User: This site on the regulatory protein RecX from Hydrocarboniphaga mixes charged side chains, many of them arginines, with greasy patches and exposed backbone. How can a 67-residue minibinder suit all three?

Target: MRQRNKPPLETPQARDTALRLLGRREHSARELKSKLRARGLESDDADQVVDGLAEQGWQSDDRYAEMLVRSRIGQGHGPLRIEAEMRMAGIDADVIRATLDAAGEDWDAVARRVWQRHFREPATSMAERQKQYRYLMGRGFDGGTIARVLQHDPEDD

Starting binder: MSEEALEEFKAAQRARFAAFLEESLRKYGYDDDSEMSKEDAERFYDKDIAAFWEEMQRRKKEFLANQ

Predicted starting complex, target first:
């Protein structure tokens, strides 16, 4: 009944499929290989296709990392969650560090914006403050950032 | 309290938090184009985070007690 899924890939189609995926957005090498394998391509063939696209500059872990940081900041994610996502995507530690450094993001401002959107008002009890702390932890902000955000009255900014 | 011991503890807590976040992404599935279901978000924020936070506080208490 549901026939949305594409037919299993054969090697001649794999490069074109990978290029179409990359045309929609950046992908890490790991993610792109995983998508090709999920469509039936053998692991060695997926590796060779993606490695070739990376050599030609069509696929780039650096560009994927840059896109991811921007996208996840827009979703209200903190740097620790974004870093975890990059590690799971197979991005090298050096690229992760360089990408976050180059972004130069004011994470306090990001966390404050997330807090304002979700809670809107200061906690009135220790239990509520702990709940707000835990929420910002789940968004991926570090304890120092969270402590600074929860100690400031937004009206005084 | 030793500056070295404090920095080691902080580094260990950061590593535990990083591992927690990675496990959560694996548990609920990560996808750059989708959001958690309402049910998964409730479990993550109301149960998983709460349990992790309690463990972090327990380890902090143990660290301070050993100083």

Advisor: Its mutants offer clues, each compared with the baseline, the best design so far. Their structures and binding effects may be plausible, but all are computed rather than measured.

User: In the binder's first helix, F17 rests against target L80 and M137. What does F17Q do?

Advisor: It gives a predicted gain and becomes the baseline. Q17 keeps both contacts and hydrogen-bonds to the target backbone at M137 and F141. Its amide probably satisfies polar groups that a phenyl ring can only cover.

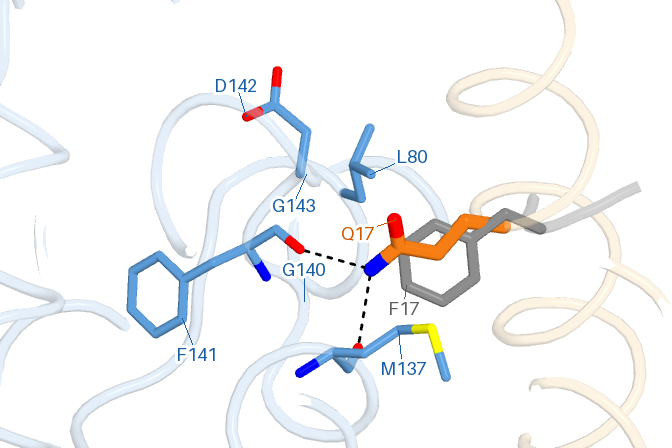
F17Q near target L80, M137 and F141, with the old side chain gray, the new one orange and target residues blue. Only one of the repeated predictions is pictured each time, with dashes for its possible hydrogen bonds; the text goes by what most predictions agree on, which may be fewer bonds.

User: F44, in the second helix, lies against target G138. What about F44K?

Advisor: A loss is predicted. K44 finds no lasting partner, and binder D32 loses a salt bridge to target R72. Glycine leaves the backbone exposed, which a flat ring likely covers better than a flexible, charged chain.

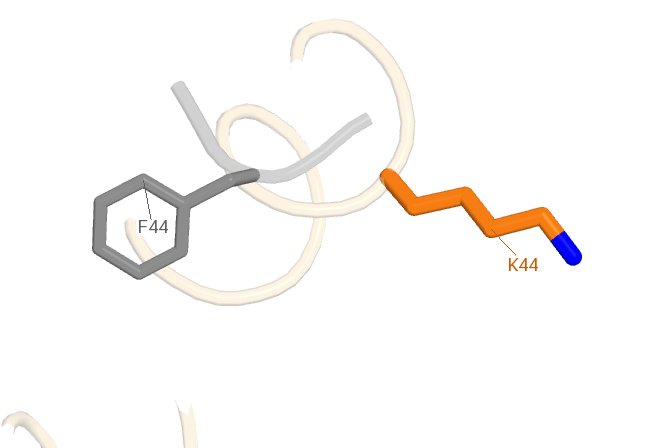
F44K, with the old binder overlaid on the new pose and no target residue near enough to draw.

User: Q17 has those backbone hydrogen bonds. How does Q17R fare?

Advisor: The predicted loss is large. R17 makes the same contacts, but binder R14 leaves target D142, and binder L21 leaves target R81 and G138. Arginine's length or charge may unsettle its neighbors.

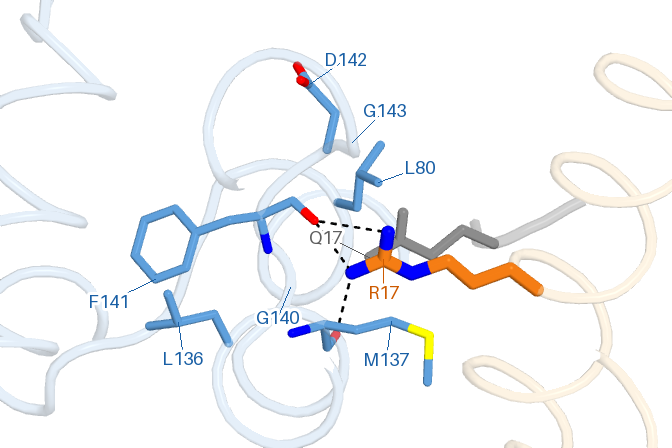
Q17R beside target L80, M137 and F141.

User: E22 touches target M88 and forms a salt bridge with R87, while Q57 has no regular partner. What of E22Q with Q57N?

Advisor: Predicted binding holds level, so the baseline stays. Q22 lies against target A84, R87 and M88 without the salt bridge, and N57 meets target E155. The bridge looks dispensable, unless the mutations offset each other.

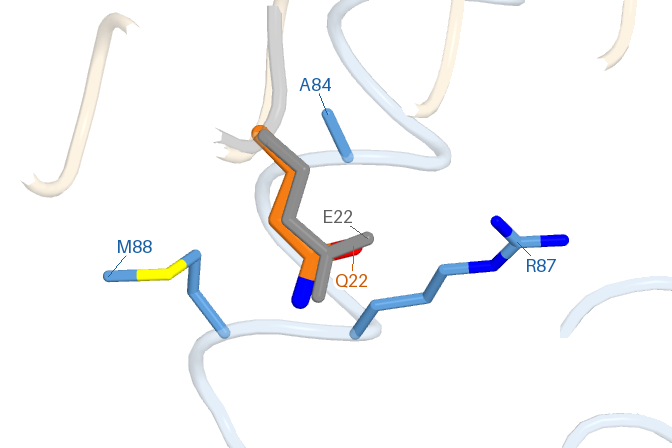
E22Q beside target A84, R87 and M88.

User: First-helix L21 sits against target L80, R81 and G138. And L21F?

Advisor: That brings a predicted loss. F21 keeps those partners and adds target G140, but binder Q17 no longer packs against target M137. The ring may crowd a space that fits leucine.

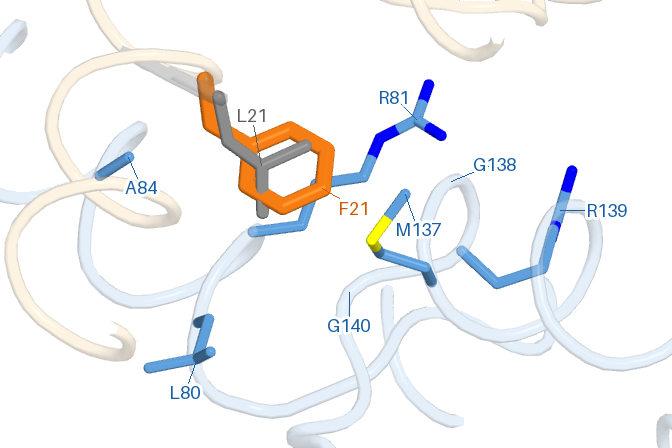
L21F among target L80, R81, G138 and G140.

User: What happens with Q17G, at the position touching target L80, M137 and F141?

Advisor: It produces a large predicted loss, with no reliable placement of the binder. Glycine offers neither packing nor side-chain hydrogen bonds, and may also weaken the helix.

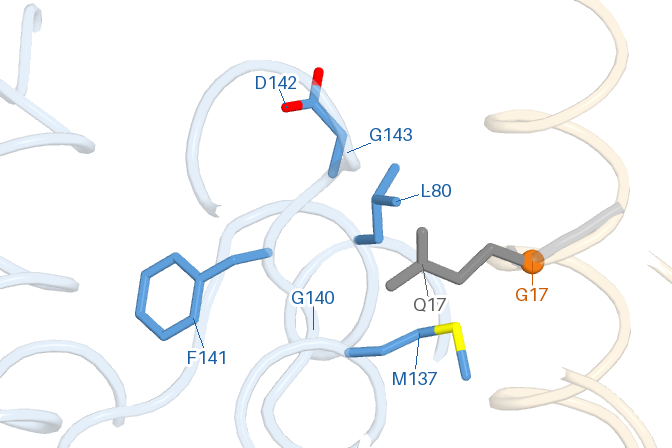
Q17G overlaid on the baseline pose, near target L80, M137 and F141.

User: One of L21's partners is the positively charged target R81. How does L21E do?

Advisor: Again the predicted loss is large, and the binding pose is uncertain. Burying a carboxylate beside target L80 probably costs more than the nearby arginine can repay.

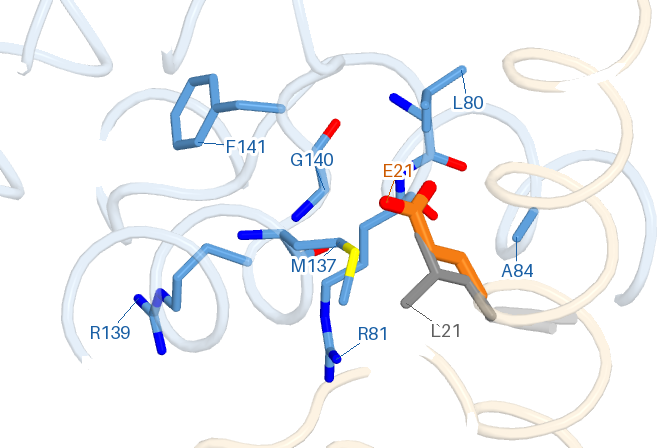
L21E overlaid on the baseline pose, near target L80, R81 and A84.

User: D33, in the binder's loop, forms salt bridges with target R25 and K35. Second-helix Y45 touches target Y135 and hydrogen-bonds to R139. What about D33Q with Y45V?

Advisor: Together they cause a large predicted loss. Neither new residue holds on to the target, and binder D32 loses its bridge to target R72. The missing charge, the missing ring or both could be responsible.

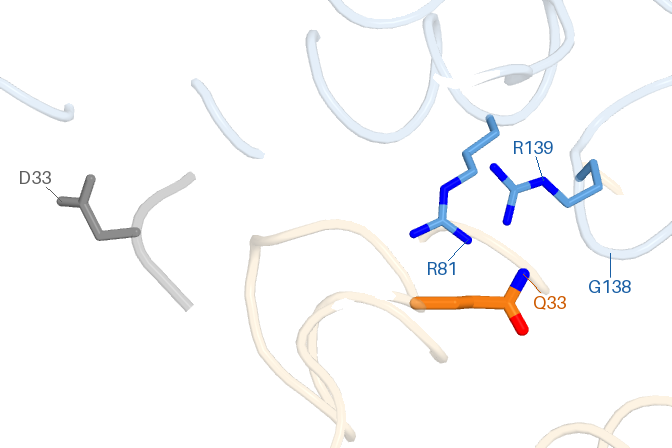
D33Q near target R81, G138 and R139, with the old binder overlaid on the new pose.

User: Binder R26 leans on target M88. Does R26D matter?

Advisor: Predicted binding is essentially unchanged, and the baseline stands. D26 still touches M88, suggesting that charge matters little here.

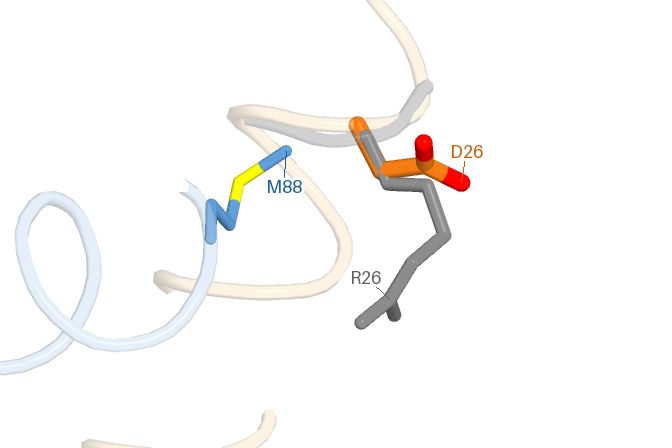
R26D beside target M88.

User: And Q17W, in place of the amide that bonds to the target's M137 and F141 backbone?

Advisor: A large loss is predicted, and no trustworthy pose emerges. Tryptophan is probably too bulky and cannot reproduce the amide's bonding.

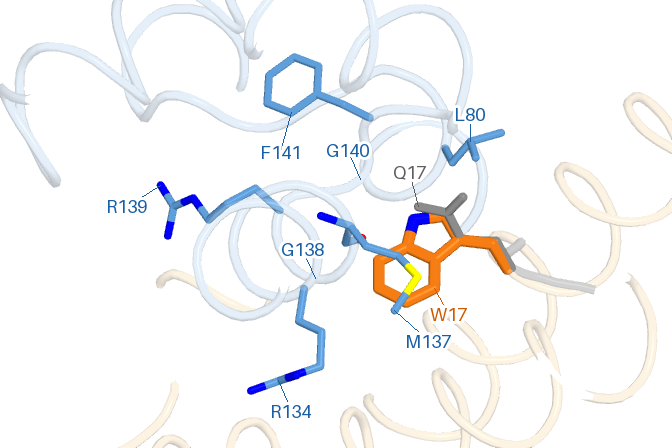
Q17W overlaid on the baseline pose, near target L80, M137 and F141.

User: K60, in the second helix, touches target E155. What does K60E do?

Advisor: The prediction shows no real change, so it is not kept. E60 has no persistent contact, and binder D32's bridge to target R72 disappears. Neither interaction seems essential.

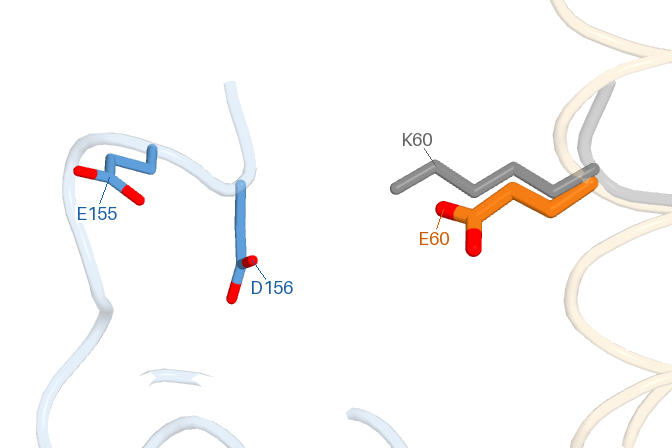
K60E near target E155 and D156.

User: In the first helix, R14 touches target D142 and A18 only grazes target A84. What about R14K with A18L?

Advisor: The pair yields a predicted gain and joins Q17 in the baseline. K14 rests on target L80, while L18 reaches target L80, E83, A84 and R87. Leucine plausibly fills a gap, though neither mutation is tested alone.

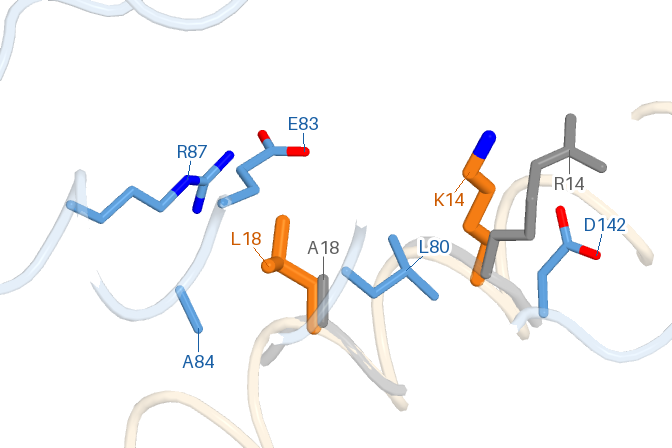
R14K and A18L near target L80, E83, A84, R87 and D142.

User: Loop residue D32 now has a backbone hydrogen bond to target R72. How does D32W fare?

Advisor: It is neutral in the prediction and is left behind. W32 makes no consistent contact, and binder Y45 stops packing on target R139. The contacts don't explain why this costs so little.

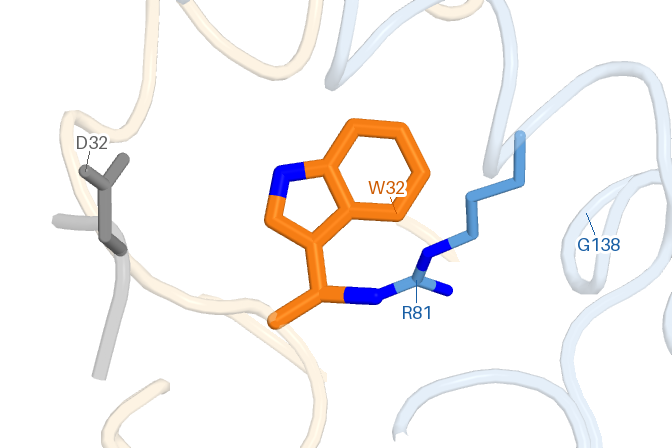
D32W near target R81 and G138, with the old binder overlaid on the new pose.

User: S34, in the same loop, has no stable target contact. And S34G?

Advisor: A gain is predicted, and G34 enters the baseline. Its backbone hydrogen-bonds to target R81. Binder D33 now meets target Q75, and binder E35 gains a hydrogen bond to target H77 and a salt bridge to R139. Glycine's flexibility probably lets the loop settle against the target.

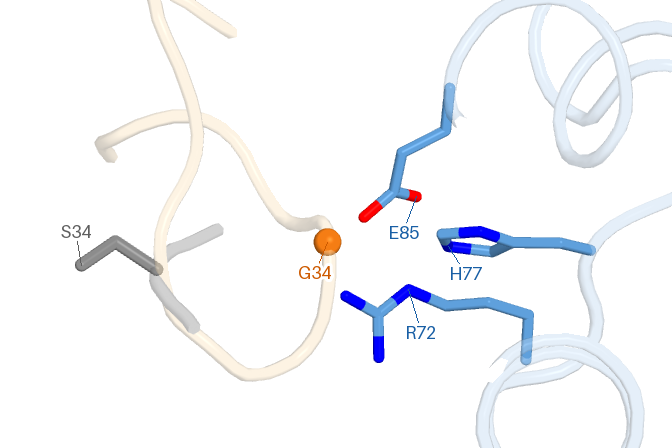
S34G near target R72, H77 and E85, with the old binder overlaid on the new pose.

User: G34 bonds to target R81, and second-helix I49 packs against target R134 and G138. What of G34P with I49K?

Advisor: The result is a large predicted loss. P34 loses hold of the target, and K49 touches target M137 instead of the former partners. Proline may stiffen the loop and lysine may be repelled by R134, but their effects cannot be separated.

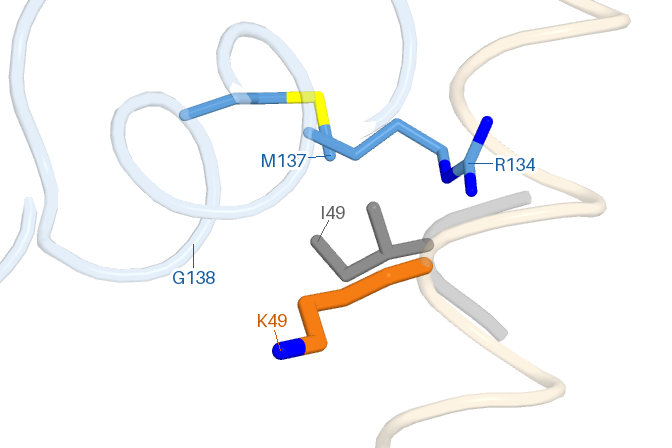
I49K near target R134, M137 and G138.

User: F44 still covers target G138. What does F44V do?

Advisor: It leads to a large predicted loss. V44 makes no lasting contact, and binder D33 and E35 part from target Q75 and H77. Since lysine also loses, the broad ring seems to matter, perhaps partly by supporting the loop.

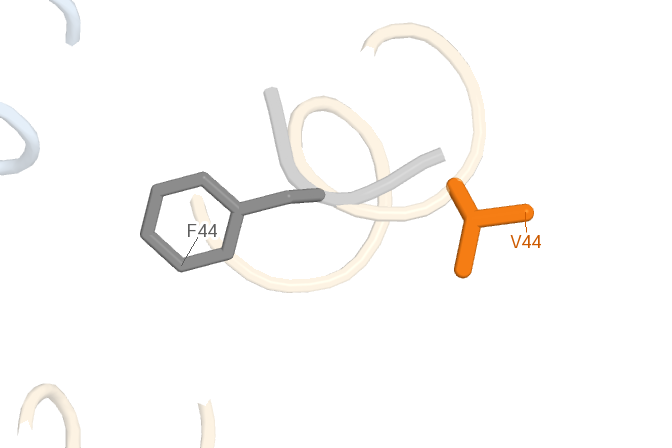
F44V, with the old binder overlaid on the new pose and no target residue near enough to draw.

User: E22 contacts target R87 and M88, and second-helix F52 touches target M137. How about E22F with F52S?

Advisor: Predicted binding stays about even, so neither is kept. F22 lies against R87 and M88 without a salt bridge. S52 barely reaches M137, but binder M56 now touches it, possibly compensating.

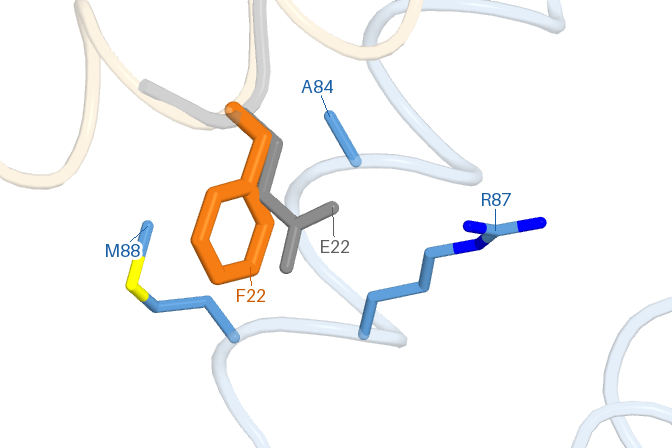
E22F beside target A84, R87 and M88.

User: Which design comes out best, and what does this target want?

Advisor: The best carries R14K, F17Q, A18L and S34G, with a large predicted gain over the start and a confidently modelled interface.

Best binder: MSEEALEEFKAAQKARQLAFLEESLRKYGYDDDGEMSKEDAERFYDKDIAAFWEEMQRRKKEFLANQ

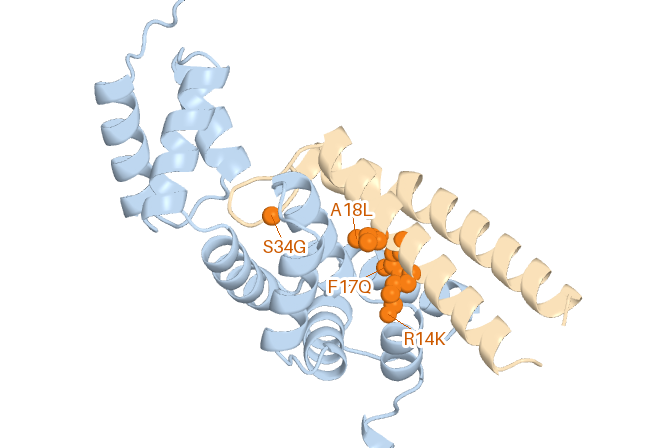
The whole final complex, with the target pale blue, the binder pale orange and side chains that differ from the start as orange spheres.

The predictions favor a first helix fitted closely around target L80. Binder position 17 prefers glutamine, whose amide bonds to the target's M137 and F141 backbone, and position 21 prefers leucine. L18 and K14 are favored as a pair, with K14 bridging to target D142 in the final model.

In the loop, they favor glycine at 34, which appears to bring binder E35 to target H77 and R139. In the second helix, they favor phenylalanine at 44, over target G138. Binder Y45, I49 and W53 cover the target surface from Q130 to G138, although Y45 and I49 are only mutated in pairs and W53 is untested.

Binder positions 22, 26, 32 and 60 appear tolerant. The predictions argue against glycine, arginine or tryptophan at 17, phenylalanine or glutamate at 21, and lysine or valine at 44, as well as the combinations D33Q with Y45V and G34P with I49K.